Biochemist: The target is putative peroxiredoxin-A from Saccharomycetales.

Target sequence: MAPIKRGDRFPTTDDVYYIPPEGGEPGPLELSKFVKTKKFVVVSVPGAFTPPCTEQHLPGYIKNLPRILSKGVDFVLVISQNDPFVLKGWKKELGAADAKKLVFVSDPNLKLTKKLGSTIDLSAIGLGTRSGRLALIVNRSGIVEYAAIENGGEVDVSTAQKIIAKL

Starting minibinder sequence: QLVRTYRGAYSRYIRQFLAAPPAEQQELARGIVLESQDPEELDAGRLARIRRIRWRYENGVLYLMVEDERGRTIEFRFRLQ

This is the structural model for those sequences.
């Protein structure tokens, strides 16, 4: 599958899950309820608690969440293969438990990630197949307005600063 | 005219706002208000579009006076913790 790019429709797959802000059990996130009506940023990462995601990638999005929202973004989705309980713990570790508009989403079978064309095989270091690192801006018509896809393990083009420059 | 009070929530962002240069404070205040809103407060035009925000900080509480484009105001009070 070719990587998602500017001009593509954002896929409305099932099989993604989250724990709502009020807590409780994981439930499905119904993408069709907001794709084509909301503007959102997607940040896809290889894994919760990993040093690059934790130390280099997510802190900028947490710090800049007010700026991102102020530029007309309704919310930011952080997507990884990890289960919703791991993601909840990671969000707390990042100091972002009260950030309602930064939503951590589990793609446990990589169904969404495969539609985005962004799987990465990290089996050599024990992580298995994961979501590759990227960031997207999706407009209120469900179209990808900007796609920043990392080429390798670095945090370079998908930073909050780079995304803010395109909002 | 409504008042919304938050006790300890969003303290990271409130401190960021207070430490920011004046040129950035309006944008940050706007983002903090948007972060704090429930969807129903934005839905149906209750706080349709923010026209401007004025602020003051007293005794550990950040006050944001938010005016929408219809002239309605909501006061947000963020008590730091």
């Amino acid at each position: 599958m070719a990587p998602i790019k500017r001009g593509d429709r954002f896929p409305t797959t099932d099989d993604v899950y989250y724990i709502p802000p009020e807590g409780g059990e994981p439930g499905p996130l119904e993408l069709s309820k907001f794709v084509k009506t909301k503007k959102f940023v997607v940040v896809s990462v290889p894994g919760a608690f990993t040093p690059p995601c934790t130390e280099q990638h997510l802190p900028g999005y947490i710090k800049n969440l007010p700026r991102i929202l102020s530029k007309g973004v309704d919310f930011v989705l952080v997507i990884s293969q990890n289960d919703p309980f791991v993601l909840k713990g990671w969000k707390k570790e990042l100091g972002a438990a009260d950030a309602k508009k930064l939503v951590f989403v589990s793609d446990p079978n990589l169904k969404l990630t495969k539609k985005l064309g962004s799987t990465i095989d990290l089996s050599a270091i024990g992580l298995g197949t994961r979501s590759g690192r990227l960031a997207l801006i999706v407009n209120r018509s469900g179209i990808v307005e900007y796609a920043a896809i990392e080429n390798g393990g670095e945090v370079d083009v998908s930073t909050a600063q780079k995304i803010i420059a395109k909002l | 005219q409504l008042v919304r009070t938050y006790r300890g929530a969003y303290s990271r962002y409130i401190r960021q706002f207070l430490a920011a240069p004046p040129a950035e404070q309006q944008e940050l205040a706007r983002g903090i208000v948007l972060e704090s809103q429930d969807p129903e407060e934005l839905d149906a035009g209750r706080l349709a579009r923010i026209r401007r925000i004025r602020w003051r900080y007293e005794n550990g509480v950040l006050y944001l006076m938010v005016e929408d484009e219809r002239g309605r105001t909501i006061e947000f009070r963020f008590r730091l913790q």

Structural biologist: Every structure and binding change here is a computational prediction, not an experimental observation.

Biochemist: Take the starting binder as the reference. With Glu24→Trp and Ile32→Met, would it be predicted to hold the target more firmly?

Structural biologist: No, far less firmly. In the reference, the binder's second helix offers Glu24 for a salt bridge to target Arg67, and Ile32 grazes target Pro66. Tryptophan cannot supply that charge, which may matter, but the mutant cannot be placed reliably enough to tell.

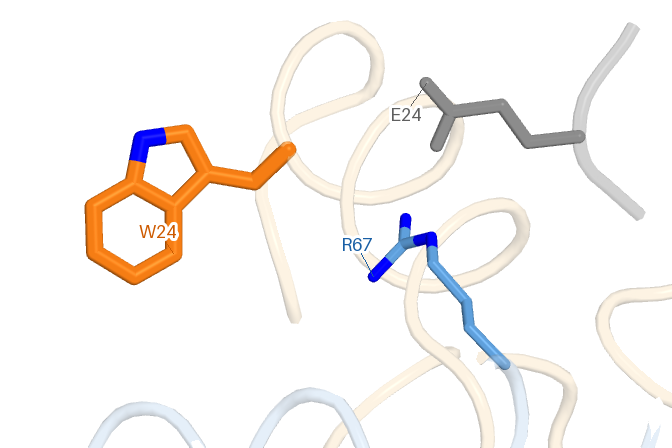
Glu24→Trp near target Arg67, overlaid on the reference pose, with the old side chain gray, the new one orange and target residues blue. Only one of the repeated predictions is pictured each time, with dashes for its possible hydrogen bonds; the description keeps to bonds found in a majority of the models.

Biochemist: Do Arg12→Ala, Glu35→Tyr and Asp38→Asn improve predicted binding?

Structural biologist: No, they make it much worse, and leave the binding position uncertain. The binder's Arg12, in the first helix, hydrogen-bonds to the target backbone at Leu94 and Gly95, as Glu35 does at Lys100 and Lys101. Its loop residue Asp38 pairs with target Lys100. Several polar links are at risk together.

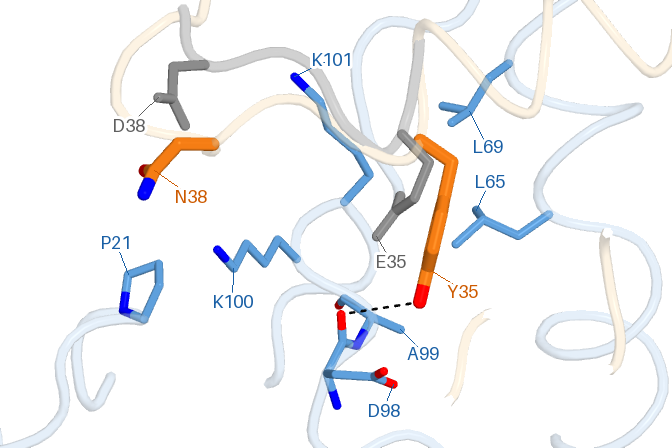
Glu35→Tyr and Asp38→Asn with target Ala99, Lys100 and Lys101.

Biochemist: Any predicted penalty from Arg12→Leu, Glu35→Gln and Asp38→Tyr?

Structural biologist: Yes, a penalty. On the binder, Leu12 lacks arginine's hydrogen bonds, Gln35 rests against target Leu65 without glutamate's backbone bonds, and Tyr38 has no salt bridge. Binder Tyr10 also loses target Asp98. A few new touches apparently cannot repay those losses.

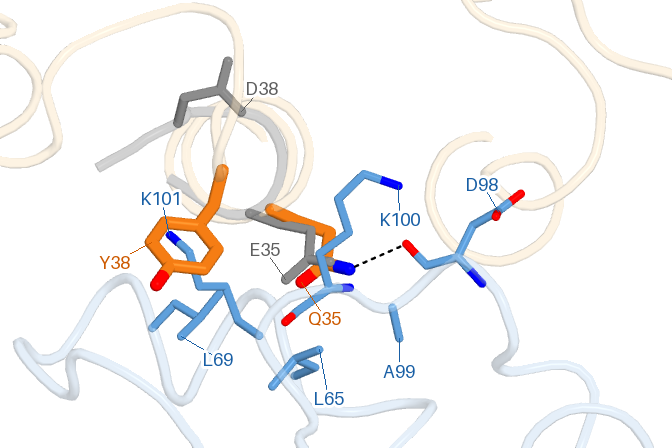
Glu35→Gln and Asp38→Tyr with target Leu65, Lys100 and Lys101.

Biochemist: Would Gln16→Glu with Gly31→Glu tighten the predicted grip?

Structural biologist: No, it loosens greatly, and no dependable arrangement emerges. The binder's Gln16, in the first helix, hydrogen-bonds to the backbone of target Lys63, while its Gly31 lies beside target Pro66, Leu69 and Ser70. Glutamate might not fit where glycine sat, though neither change is tested alone.

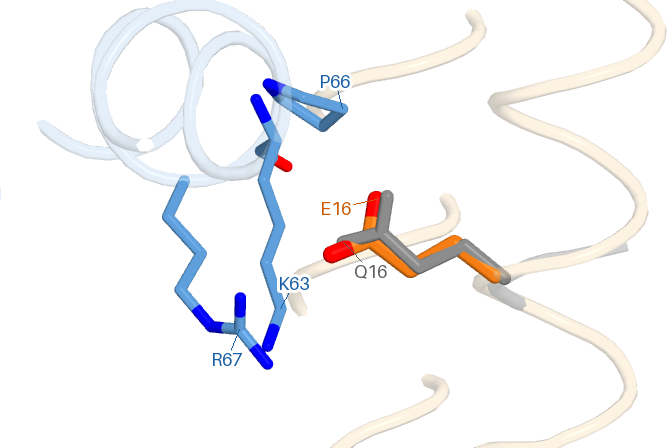
Gln16→Glu overlaid on the reference pose near target Lys63, Pro66 and Arg67.

Biochemist: Do Arg12→Leu and Asp38→Pro make a better binder in the model?

Structural biologist: No, a much worse one, with no trustworthy placement. Leucine cannot reproduce arginine's hydrogen bonds to target Leu94 and Gly95. Proline cannot form the salt bridge to target Lys100, and may also constrain the binder's loop.

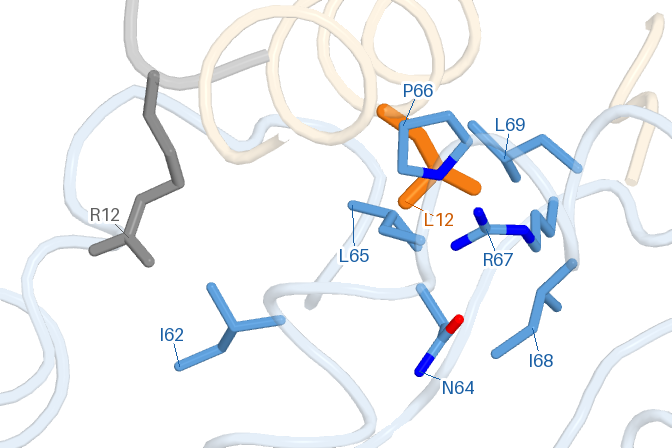
Arg12→Leu overlaid on the reference pose near target Ile62, Leu65 and Pro66.

Biochemist: Is a binding cost expected from Tyr10→Lys, Glu27→Lys and Glu35→Leu?

Structural biologist: Yes, a heavy one. In the reference, binder Tyr10 meets target Asp98, and binder Glu27 lies against target Arg67 while pairing with Lys71. Lysine at 27 could repel both, and leucine at 35 has no hydrogen-bonding side chain. That is inference, since the mutant's complex is uncertain.

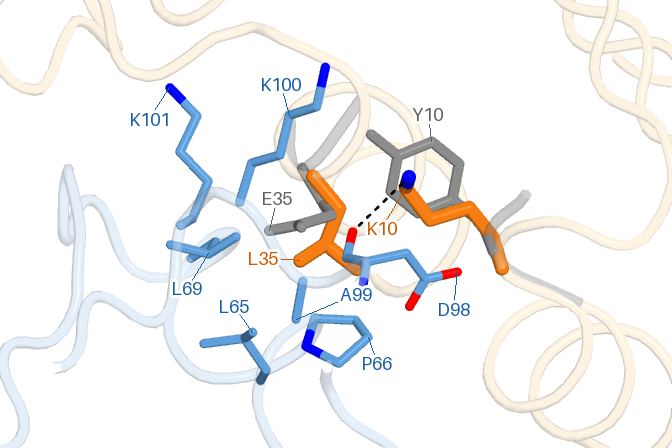
Glu35→Leu and Tyr10→Lys with target Leu65, Asp98 and Lys100.

Biochemist: With Leu2→Arg and Ile14→Val, would the modelled hold be firmer?

Structural biologist: No, about as firm as before. Binder position 2 is in the first strand and 14 in the first helix, and neither makes lasting contact with the target, before or after. The reference stays.

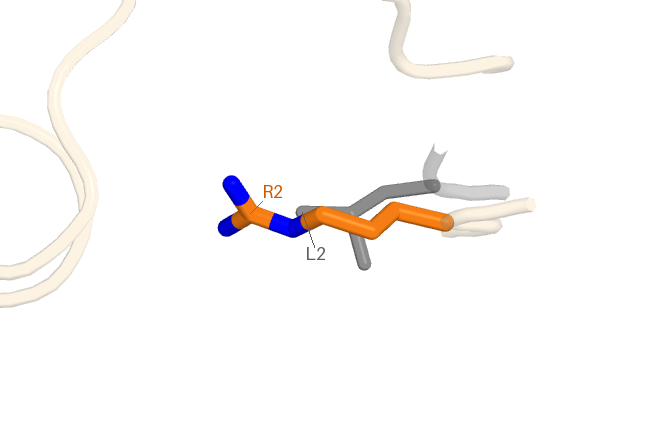
Leu2→Arg, with no target residue close enough to be drawn.

Biochemist: Do Tyr6→Arg and Tyr13→Trp improve predicted binding?

Structural biologist: Yes, they do, and this mutant becomes the reference. In the binder's first helix, Trp13 keeps tyrosine's hydrogen bond to the backbone of target Ile62 and its contacts with Leu65 and Pro66, and now reaches Ala99. Binder Ala9 gains hydrogen bonds to target Gly95 and Asp98, although binder Arg12 eases away from target Ile62. The larger ring plausibly fills this nonpolar patch better. Binder Arg6 sits in a loop without steady target contact, but I cannot exclude a contribution.

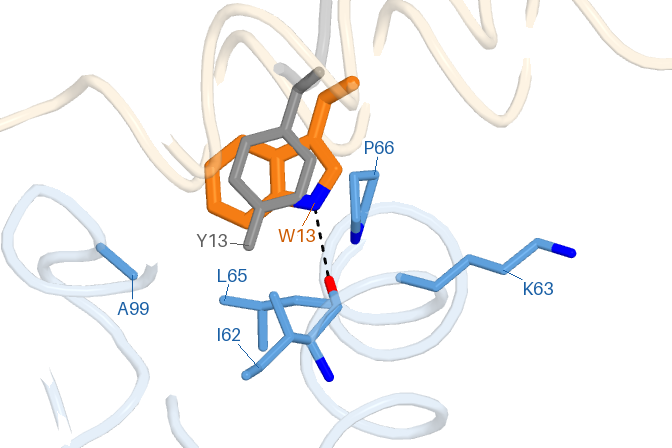
Tyr13→Trp with target Ile62, Leu65, Pro66 and Ala99.

Biochemist: Any predicted penalty from Trp13→Ile and Arg30→Asn?

Structural biologist: Yes, a large one, and the docking becomes unreliable. Isoleucine has neither the broad ring nor the side-chain donor that tryptophan offers the target around Ile62. Asparagine also shortens the binder residue that leaned on target Ser70, so either change could contribute.

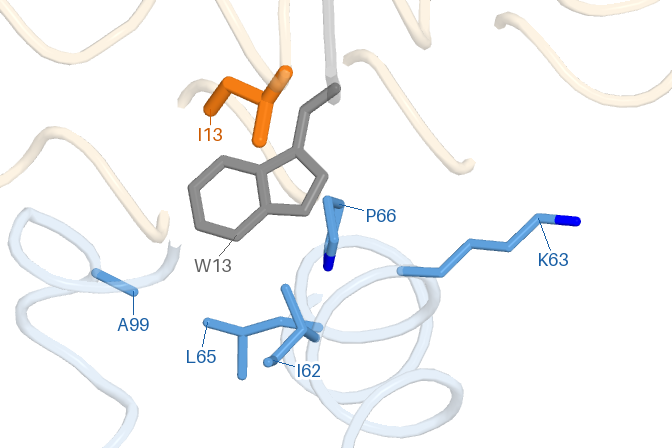
Trp13→Ile with target Ile62, Leu65, Pro66 and Ala99.

Biochemist: Would Glu24→Lys, Ile32→Met and Glu35→Asp be expected to hold the target more firmly?

Structural biologist: No, much less firmly, with no convincing complex. Lysine puts a positive charge opposite target Arg67, and methionine alters the side chain resting on target Pro66. Aspartate keeps the charge at binder position 35, but may be too short to span target Leu65, Leu69 and Ala99 through Lys101 as glutamate does.

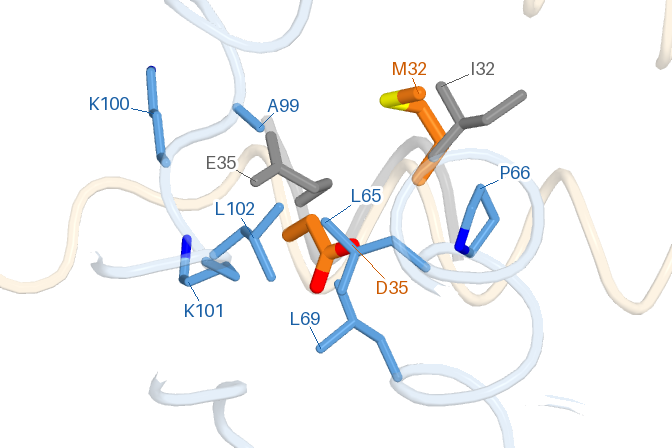
Glu35→Asp and Ile32→Met overlaid on the reference pose near target Pro66, Lys100 and Lys101.

Biochemist: Do Glu35→Asn and Asp38→Glu make a better binder by prediction?

Structural biologist: No, it's about the same. Binder Asn35 gives up target Leu65 and Leu69, but keeps the backbone hydrogen bonds to Lys100 and Lys101 and adds one to Asp98. Binder Glu38 only skims those lysines. Elsewhere, binder Asp43 gains a salt bridge to target Lys38, and binder Ser36 loses its bond to target Lys100. The trades seem to cancel, and the reference stands.

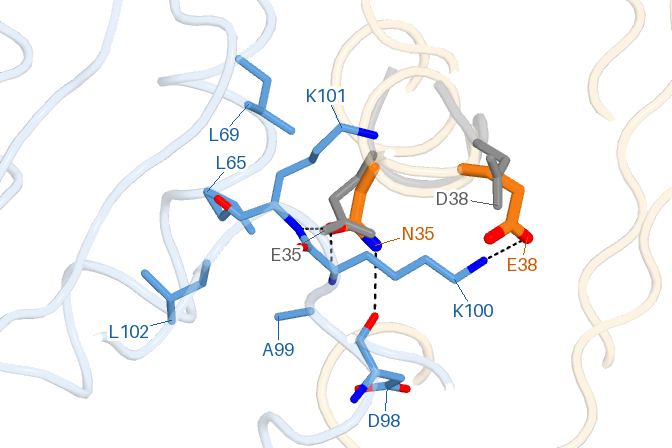
Glu35→Asn and Asp38→Glu with target Asp98, Lys100 and Lys101.

Biochemist: Is there a computed cost to Arg12→Glu and Gln16→Tyr?

Structural biologist: Yes, a severe one, and the mutant has no reliable position. Binder Arg12 only brushes target Ile62 in this reference, so its contacts explain little. Reversing its charge might matter, as might putting a bulky ring where Gln16 bonded to the backbone of target Lys63.

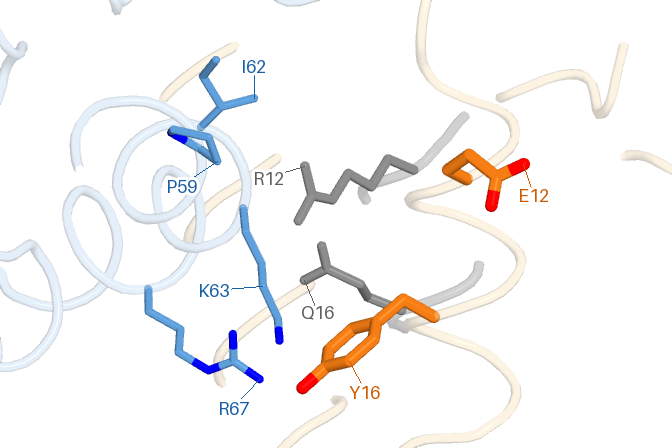
Arg12→Glu and Gln16→Tyr overlaid on the reference pose near target Ile62, Lys63 and Arg67.

Biochemist: With Glu27→Asp and Glu35→Ser, would the predicted grip be tighter?

Structural biologist: No, looser. Binder Asp27 keeps its charge but loses the salt bridges to target Arg67 and Lys71. Binder Ser35 only grazes the patch glutamate occupied, without its hydrogen bonds, and binder Ser36 lets go of target Lys100. Both replacements look too short, and a new contact between binder Pro39 and target Lys100 does not compensate.

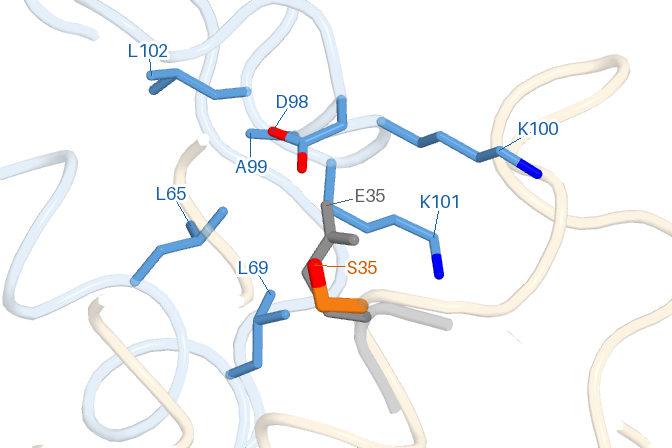
Glu35→Ser with target Leu65, Leu69, Lys100 and Lys101.

Biochemist: Do Gln16→Asp, Leu28→Ile and Ile74→Arg improve modelled binding?

Structural biologist: Yes, and all three carry forward into a new reference. Binder Asp16 exchanges a backbone hydrogen bond for salt bridges to target Lys63 and Arg67. Binder Ile28 settles against target Arg67, which leucine only grazed, while binder Arg74, in a strand, has no lasting target contact. The binder's Trp13 also gains contact with target Lys63, though its Glu27 loses the bridge to target Arg67. Matching that positive patch is a plausible explanation, but the credit cannot be divided.

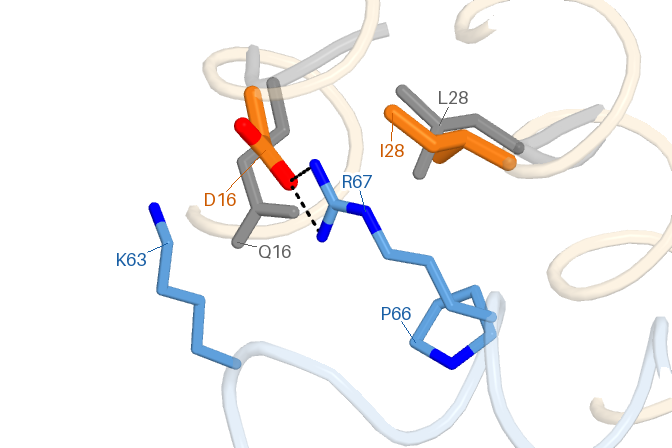
Gln16→Asp and Leu28→Ile with target Lys63, Pro66 and Arg67.

Biochemist: Any predicted penalty from Trp13→Val, Glu27→Thr and Ile28→Tyr?

Structural biologist: Yes, a steep one, with no credible placement. Valine is far too small to cover what tryptophan did, threonine cannot form a salt bridge with target Lys71, and tyrosine may crowd target Arg67. Any of these could be responsible.

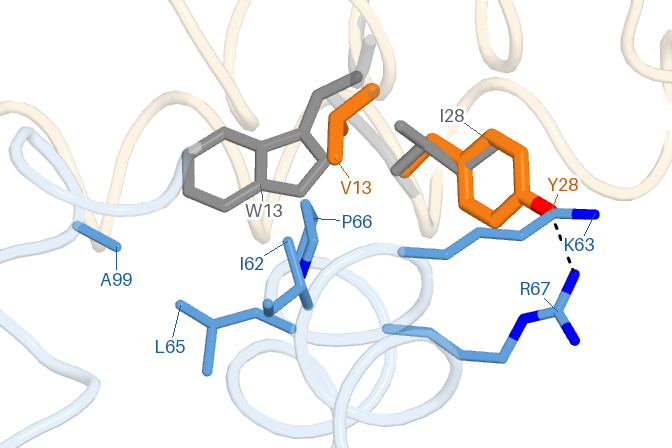
Trp13→Val and Ile28→Tyr with target Ile62, Pro66, Arg67 and Ala99.

Biochemist: Would Glu35→Asn and Asp38→Glu give the current reference a firmer predicted hold?

Structural biologist: No, a weaker one, although this pair was neutral earlier. Binder Asn35 again trades target Leu65 and Leu69 for a bond to Asp98, and binder Glu38 preserves this reference's salt bridge to target Lys100. This time binder Ile32 loses target Pro66, and the extra bridge to target Lys38 does not appear. Those differences may tip the balance.

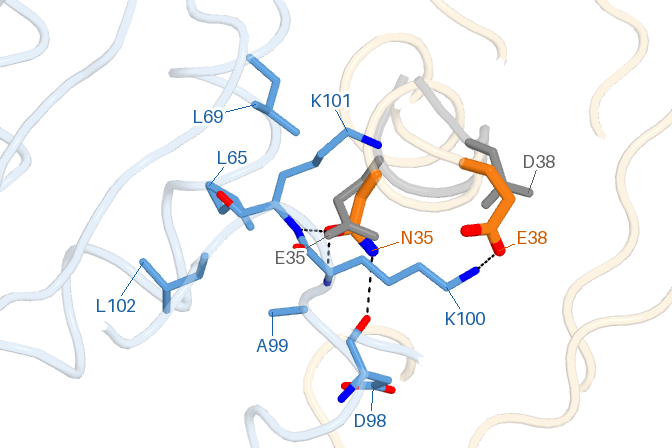
Glu35→Asn and Asp38→Glu with target Leu65, Leu69, Asp98 and Lys100.

Biochemist: Do Glu35→Asn, Ser36→Ala and Leu42→Val make a better binder in the model?

Structural biologist: No, it's essentially no different, so the reference stays. Binder Asn35 bonds to the target backbone as before. Binder Ala36 keeps the hydrogen bond to target Lys100, which uses the binder's main chain and needs no serine hydroxyl. Binder position 42, in the third helix, has no steady target contact either way.

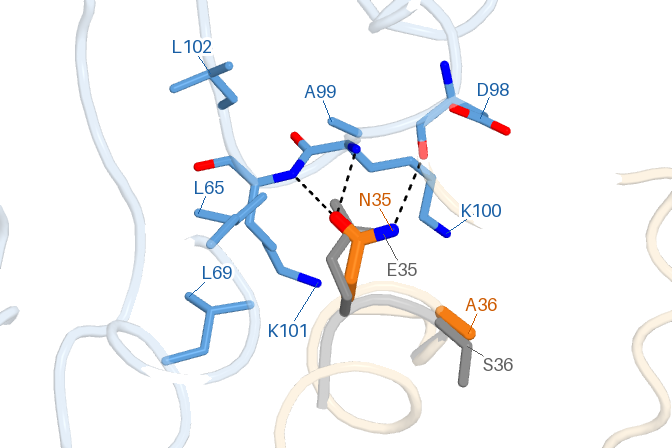
Glu35→Asn and Ser36→Ala with target Asp98, Lys100 and Lys101.

Biochemist: Is a penalty expected from Asp16→Gln and Glu35→Leu?

Structural biologist: Yes, a large one. Binder Gln16 returns to its backbone bond with target Lys63, giving up the salt bridges. Binder Leu35 still touches target Leu65, Leu69 and Ala99, but loses the hydrogen bonds to Lys100 and Lys101. Binder Ala9 also loses its bonds to target Gly95 and Asp98. Nonpolar contact seems a poor substitute for these polar links.

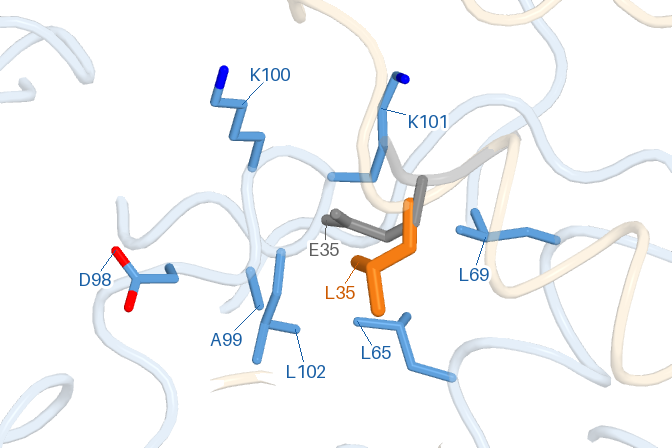
Glu35→Leu with target Leu65, Leu69, Ala99, Lys100 and Lys101.

Biochemist: Which design comes out best overall?

Structural biologist: The one carrying Tyr6→Arg, Tyr13→Trp, Gln16→Asp, Leu28→Ile and Ile74→Arg. It is predicted to bind far better than the start, with a confidently modelled interface.

Final sequence: QLVRTRRGAYSRWIRDFLAAPPAEQQEIARGIVLESQDPEELDAGRLARIRRIRWRYENGVLYLMVEDERGRTREFRFRLQ

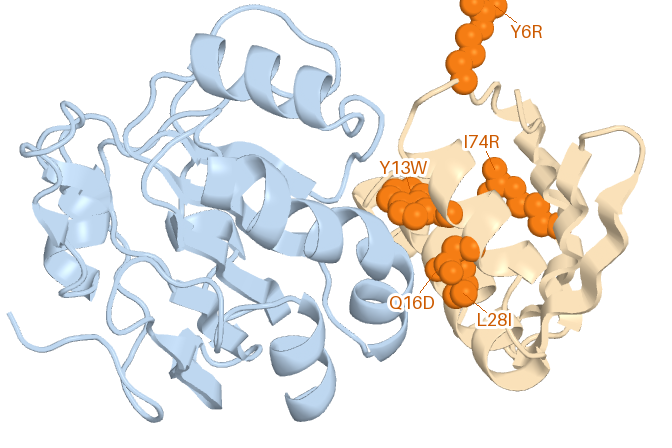
The whole final complex, with the target pale blue, the binder pale orange and side chains that differ from the start as orange spheres.

Biochemist: What does this target want from a binder?

Structural biologist: The predictions favor two helices that combine a broad nonpolar contact with well-placed acids. At binder position 13, they favor tryptophan, covering target Leu65, Pro66 and Ala99 while bonding to the backbone of Ile62. The target's Lys63, Arg67 and Lys71 are met by binder Asp16, Glu24 and Glu27, with Ile28 nestled against that arginine.

Along the target's loop, they favor hydrogen bonds to the backbone: binder Arg12 to target Leu94 and Gly95, and binder Glu35 to target Lys100 and Lys101. Asparagine can serve at 35 in some combinations, without improving predicted binding. Binder Asp38 adds a salt bridge to target Lys100.

Most changes came in groups, so the cautions are tentative. The predictions argue against small branched residues at binder position 13, lysine at 24 or 27, shortening Glu27, replacing Arg12, and side chains at 35 that give up its hydrogen bonds.